A histidine on one helix of the target, a YCII-related domain-containing protein from Pseudomonadota, lay amid the site covered by a 92-residue minibinder. All structures and binding effects here were predicted by computation, and none was measured.

Target sequence: MKHYCCRLLAPRATFPGDMTPAEAAAMHEHAGYWRERMREGKVVVFGPVRDPVGAWGLAVLQLPDDEEPAALIDGDPVIRAGLGFRFEIHPMQAVLPESSRG

Starting binder sequence: SAEEIEARMERIADRLIEGVRELLDEFSREHPGFESDGTVFVFVLGEGKAAVSYFPEYNGEDKDQLMFFPVSEDTVDEIIEKVEEKLEEIVQ

Modelled complex:
């Protein structure tokens, strides 16, 4: 298993304070997408991060050694919607509690 | 001020999240076939609006919901009642 820190970046510095209904719908579908990846055992944790410099999204992935995160990222509805959201992907080492190892 | 408005909207969002999560837990206990992992998001929109996002499952089917509301501190309970009505509709 390899682990990845995936940071979803907002389309603008004023986000989420000026979030549009279209962006909210994309964020809703995005949440459903990662919930399903979590059921497949591919996600350790995901959710929005409140940050004073601007909110951003976190997804921590756990993938087999032969699986690359790019395909999962490209399948995310919030990316496919073309609304200016983008991901930064960083390989990481993970220490997990026994309960989250499943 | 802008800071006071933001703090108020965060408190409203947190109350909605907790209220909706409590409903999802209640329905999971009371209705055979109803399940939820407790996922609730509230997106604060401009012009005093919010979007409430939650993901109930009933009899193995996803019943994903996105509902839009005008919001204030005074309308939180009314919004939670609207979500409850939707959940009642789902389990019928």
């Amino acid at each position: 298993m390899k682990h990845y820190c995936c940071r979803l970046l907002a389309p603008r510095a004023t986000f989420p304070g000026d979030m549009t209904p279209a962006e909210a719908a994309a964020m809703h579908e995005h949440a459903g997408y990662w919930r399903e990846r979590m059921r497949e055992g591919k996600v350790v944790v995901f959710g929005p991060v409140r940050d004073p410099v601007g909110a951003w999204g976190l997804a921590v992935l756990q993938l087999p050694d032969d699986e690359e995160p790019a395909a999962l990222i490209d399948g995310d509805p919030v990316i496919r919607a073309g609304l200016g959201f983008r991901f930064e992907i960083h390989p990481m080492q993970a220490v997990l509690p026994e309960s989250s190892r499943g | 001020s802008a800071e006071e408005i933001e703090a108020r909207m965060e408190r409203i969002a947190d109350r909605l999240i907790e209220g909706v999560r409590e409903l999802l837990d209640e329905f999971s206990r009371e209705h055979p076939g109803f399940e939820s992992d407790g996922t609730v998001f509230v997106f604060v929109l401009g012009e005093g609006k919010a979007a409430v996002s939650y993901f109930p499952e009933y009899n193995g089917e996803d019943k994903d919901q996105l509902m839009f509301f005008p919001v204030s501190e005074d309308t939180v309970d009314e919004i939670i009642e609207k979500v409850e009505e939707k959940l009642e509709e789902i389990v019928q």

That histidine, H28, touched the binder's S53, F55 and L66. The binder's first strand laid F41, F43 and L45 across nonpolar target residues, while its D14, D37 and E57 formed salt bridges with the target's R50, R35 and R39, respectively. Each step mutated the running best, initially this starting binder, and was compared with it.

## Step 1: Y54K

Y54K, in the binder's second strand, was predicted to be strongly deleterious and was dropped. The tyrosine had only grazed target H28, yet the variant could not be placed reliably on the target. Contacts did not explain this; the ring may have supported the binder's own fold.

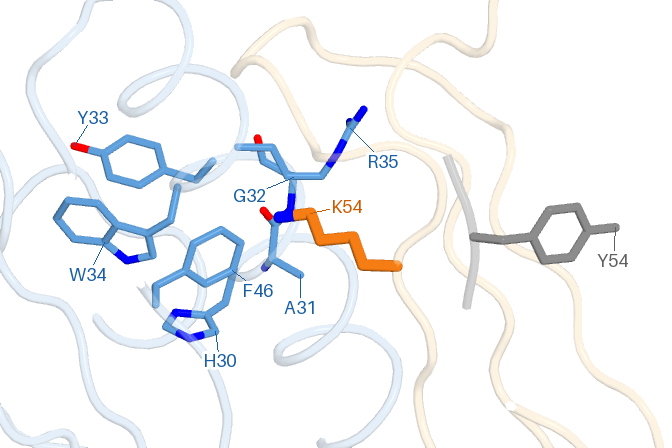
Y54K laid onto the earlier design's pose, with the old side chain gray, the new one orange and target residues, including A31, G32 and R35, blue. The close-ups each come from a single predicted structure, whose polar contacts are dashed; the text goes by what most predictions agree on, which may be fewer bonds.

## Step 2: L66Q

The third-strand mutation L66Q was predicted to be neutral, so leucine stayed. It had rested against target A25 and H28. Glutamine kept the H28 contact and hydrogen-bonded to the backbone of target A24, while binder T39 lost its hydrogen bond to target R35. The gains and losses may have cancelled.

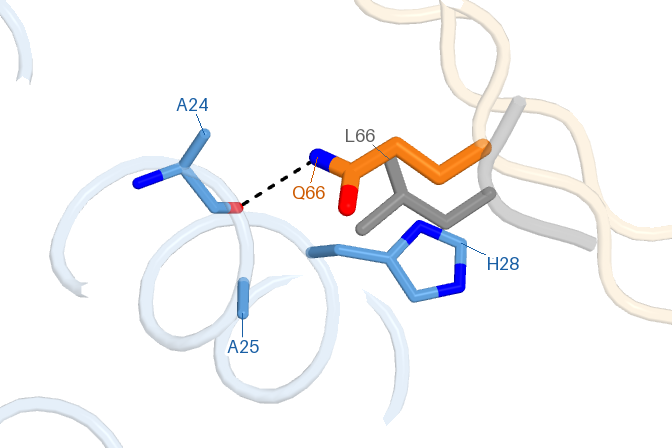
L66Q beside target A24, A25 and H28.

## Step 3: F55D

A strongly deleterious effect was predicted for F55D, in a binder loop, and it was discarded. Phenylalanine had covered target H28, A31, G32 and R35; with aspartate, no dependable binding arrangement emerged. A short, charged group was probably a poor substitute for a ring lying along the helix.

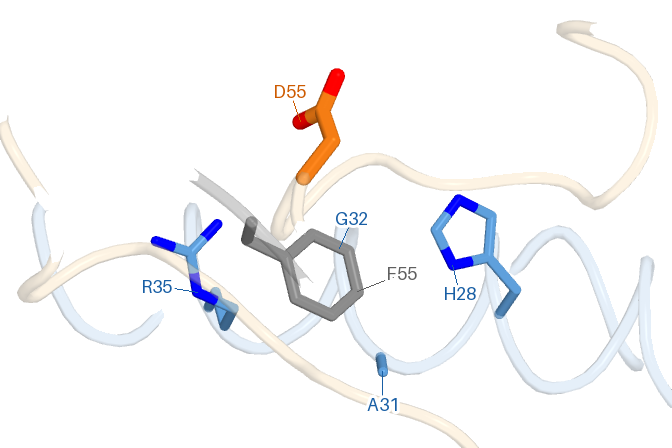
F55D overlaid on the earlier design's pose, with target H28, A31, G32 and R35.

## Step 4: L66N

L66N was predicted to be strongly deleterious and was not kept. Leucine had contacted target A25 and H28, whereas the asparagine variant gave no trustworthy complex. Since glutamine was tolerated, polarity alone seemed an unlikely cause; asparagine, one carbon shorter, perhaps could not position its amide usefully.

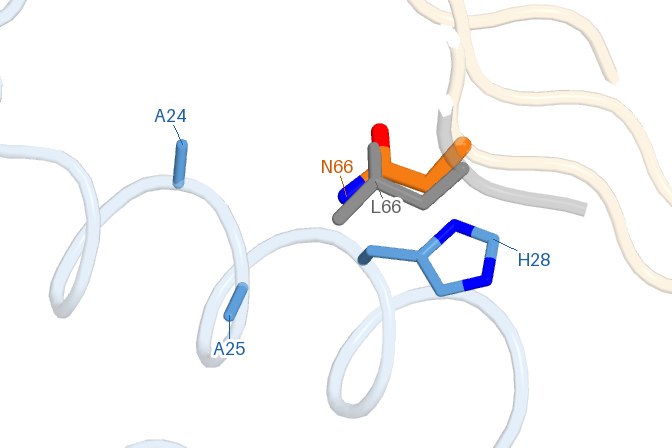
L66N with target A24, A25 and H28.

## Step 5: L45H+D64E

Together, L45H+D64E were predicted to be neutral, and neither was retained. Histidine preserved leucine's contact with target M19, reached G17 and D18, and hydrogen-bonded to the G17 backbone. Binder loop residue 64 remained at the fringe of target H28. Target R35 gained a backbone hydrogen bond with binder F55 but lost its bond to binder T39, so the added contacts came with a trade.

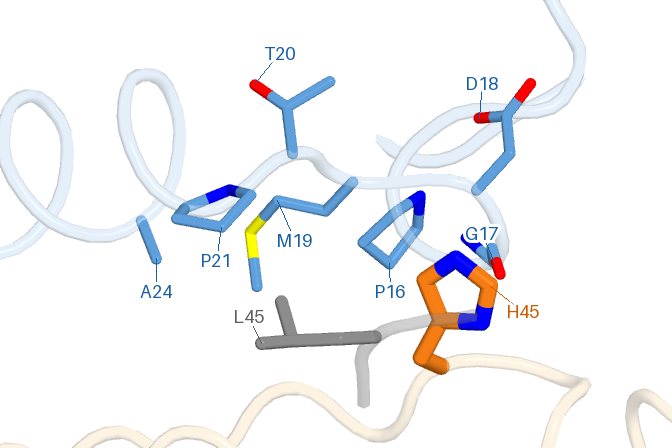
L45H near target G17, D18 and M19.

## Step 6: F55R

The prediction for F55R was deleterious, leaving the running best unchanged. Of the ring's target contacts, arginine kept only G32. Binder T39 also let go of target R35, and binder S53 stopped packing against target H28, although binder D37 gained packing with R35. As with aspartate, losing the broad aromatic face was the likely cost.

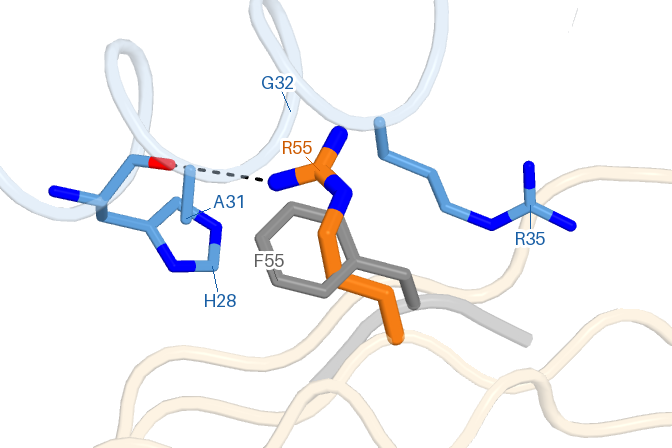
F55R with target H28, A31, G32 and R35.

## Step 7: F43Y

F43Y, in the first strand, was predicted to be beneficial and entered the running best. Tyrosine maintained phenylalanine's contacts with target M19 and M27 and also reached P16. Aromatic rings pack well against methionine and proline, and the hydroxyl plausibly extended the side chain's reach without sacrificing that fit.

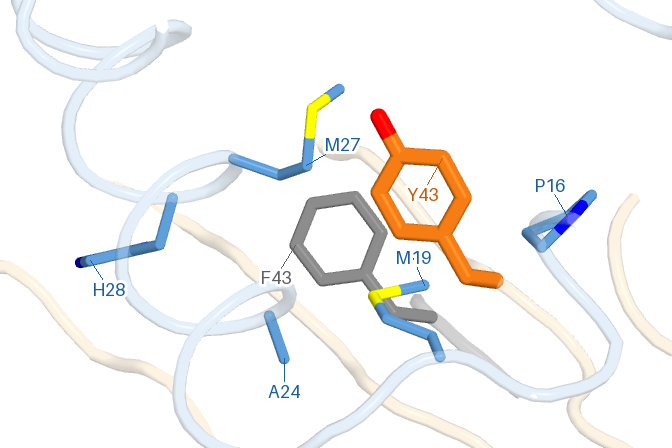
F43Y among target P16, M19 and M27.

## Step 8: E6R+D64S

The pair E6R+D64S was predicted to be beneficial, and both were carried forward. In the binder's first helix, E6 had lacked a steady partner, whereas arginine brushed target P52. Serine, like the aspartate before it, only skimmed target H28.

Elsewhere, binder D62 no longer sat near the like-charged target E36, and binder L66 gained contact with target A24. Binder Y43 and S53 lost packing against target M27 and H28, respectively. Reduced charge repulsion may have helped, but neither mutation could be credited alone.

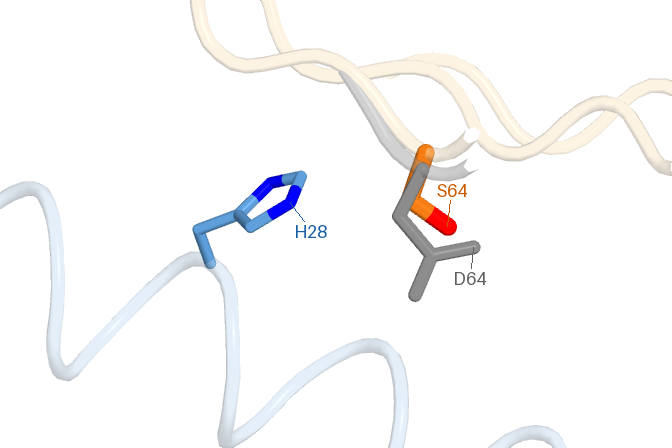
D64S near target H28.

## Step 9: F41R

F41R, in the first strand, was predicted to be deleterious and was set aside. Phenylalanine had spanned target A31, F46, G47 and P48, while arginine touched only P48. Binder Y43, S53 and L66 regained some packing, but apparently too little to offset replacing a ring with a charge on this nonpolar patch.

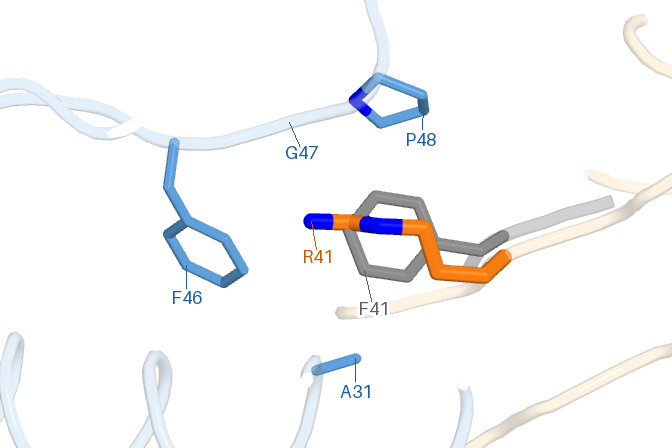
F41R facing target A31, F46, G47 and P48.

## Step 10: L66F

For L66F, the predicted effect was strongly deleterious, and leucine remained. The ring kept the contacts with target A24 and H28 and added A25, while binder S53 regained packing on H28. These contacts did not account for the result; a rigid ring may have been too bulky against the helix.

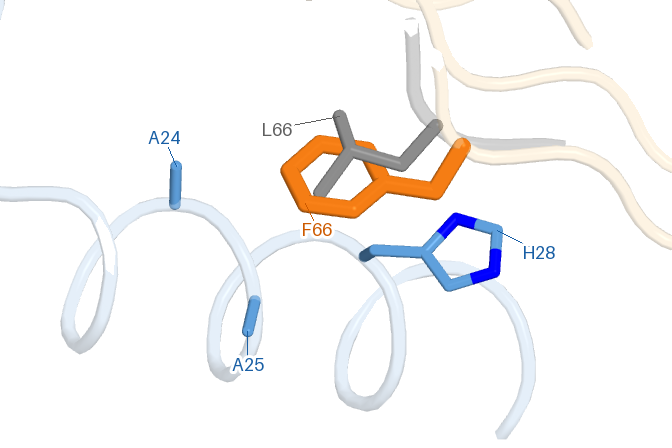
L66F beside target A24, A25 and H28.

## Step 11: F55Y

F55Y was predicted to be neutral and was not adopted. Tyrosine covered target H28, A31, G32 and R35 as phenylalanine had, adding hydrogen bonds to the backbone and side chain of H28. The shared ring seemed to matter most, with the new bonds perhaps only repaying the cost of taking the hydroxyl out of water.

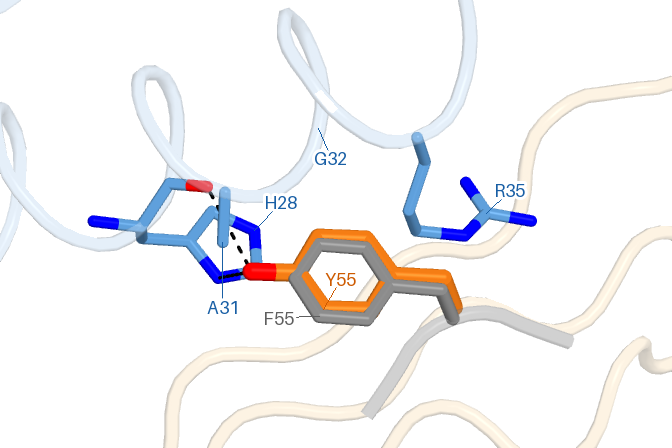
F55Y against target H28, A31, G32 and R35.

## Step 12: A13E

The first-helix mutation A13E was predicted to be beneficial and joined the running best. Alanine had scarcely reached target R50, but glutamate formed a salt bridge with it, alongside that from binder D14. Binder Y43 also gained contact with target P48. The longer, acidic side chain probably helped by engaging more of the arginine's positively charged tip.

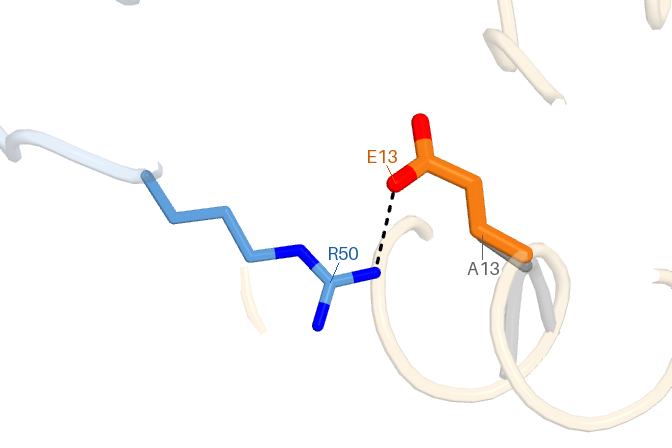
A13E next to target R50.

## Step 13: N59D

A neutral effect was predicted for the loop mutation N59D, which was left out. Neither asparagine nor aspartate made lasting contact with the target, consistent with a position outside the interface. Binder R6 lost its packing against target P52 at no evident cost.

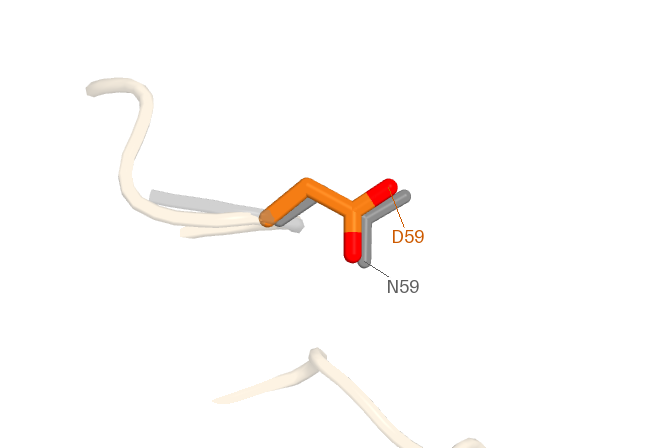
N59D, with no target residue close enough to be drawn.

## Step 14: R6E+L45A

In combination, R6E+L45A were predicted to be deleterious, and both were rejected. Restoring glutamate removed arginine's contact with target P52. Alanine touched target G17 but gave up leucine's contact with M19, and binder Y43 lost target P48. Thinner nonpolar packing, the charge reversal or both could have been responsible.

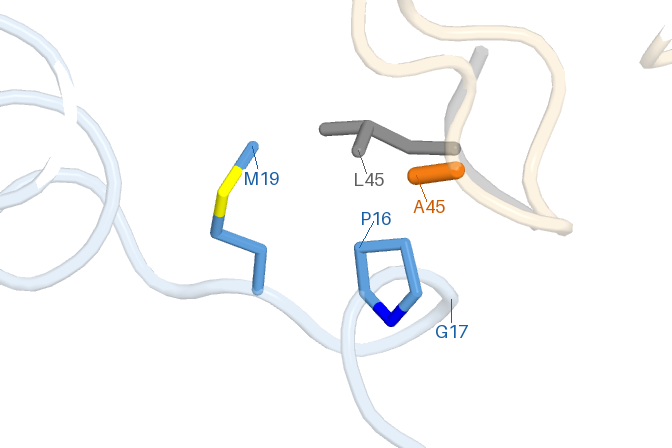
L45A with target P16, G17 and M19.

## Step 15: L45F

L45F was predicted to be neutral, so the running best stood. Phenylalanine kept leucine's contact with target M19 and added G17, while binder T39 lost its hydrogen bond to target R35 and binder L66 lost target A24. This target loop appeared to accommodate a larger side chain without rewarding it.

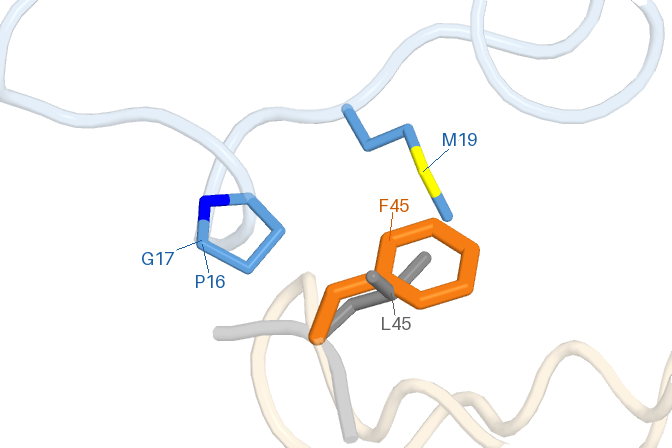
L45F near target P16, G17 and M19.

## Step 16: L66Y

L66Y was predicted to be strongly deleterious and was not carried forward. Like leucine, tyrosine lay against target A24, A25 and H28, and it added hydrogen bonds to the A24 and A25 backbones. Contacts around target R35 shifted, and binder R6 left target P52. These changes hardly explained so large a loss, but the parallel with phenylalanine again suggested excess bulk.

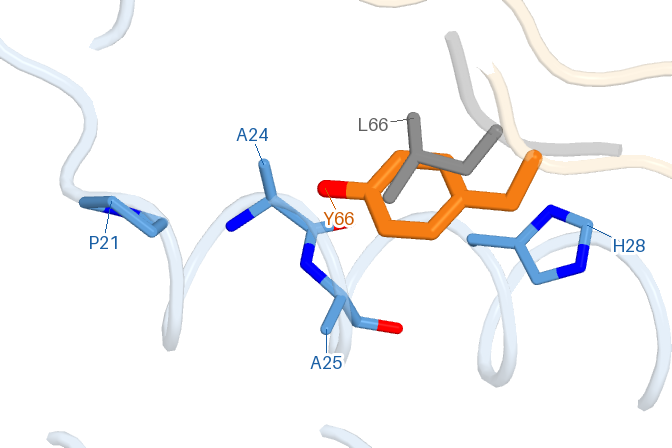
L66Y with target P21, A24, A25 and H28.

## The resulting design

The overall best carried E6R+A13E+F43Y+D64S. It was predicted to be far better than the start, and its interface was modelled with confidence.

Final binder sequence: SAEEIRARMERIEDRLIEGVRELLDEFSREHPGFESDGTVFVYVLGEGKAAVSYFPEYNGEDKSQLMFFPVSEDTVDEIIEKVEEKLEEIVQ

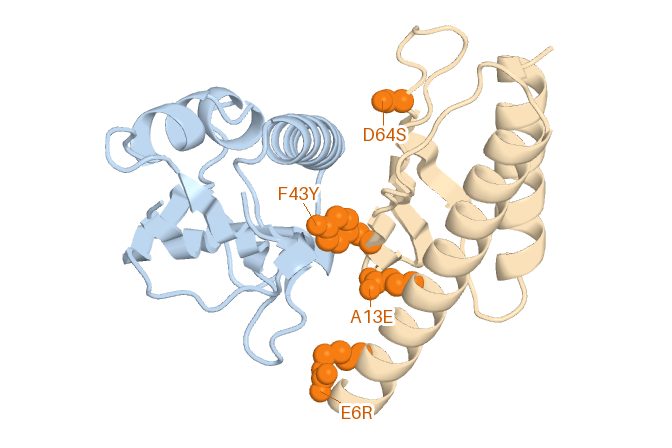
The whole final complex, with the target pale blue, the binder pale orange and side chains that differ from the start as orange spheres.

The predictions favored aromatic rings at the core of the interface: phenylalanine at binder position 41 over target A31 and F46 to P48, tyrosine at 43 against target P16 and M19, and phenylalanine or tyrosine at 55 along the target helix from H28 to R35. Binder position 66 suited leucine or glutamine beside target H28. Position 45 accepted leucine, phenylalanine or, in a paired mutation, histidine, all of which reached target M19.

Around this core, the favored design met the target's arginines with acids, using binder E13 and D14 for R50, D37 for R35 and E57 for R39, although only E13 was tested. Binder R6 and S64 were favored as a pair. The predictions argued against charged replacements for the binder's rings at 41, 54 and 55, and against asparagine or an aromatic ring at 66, even when that ring added contacts.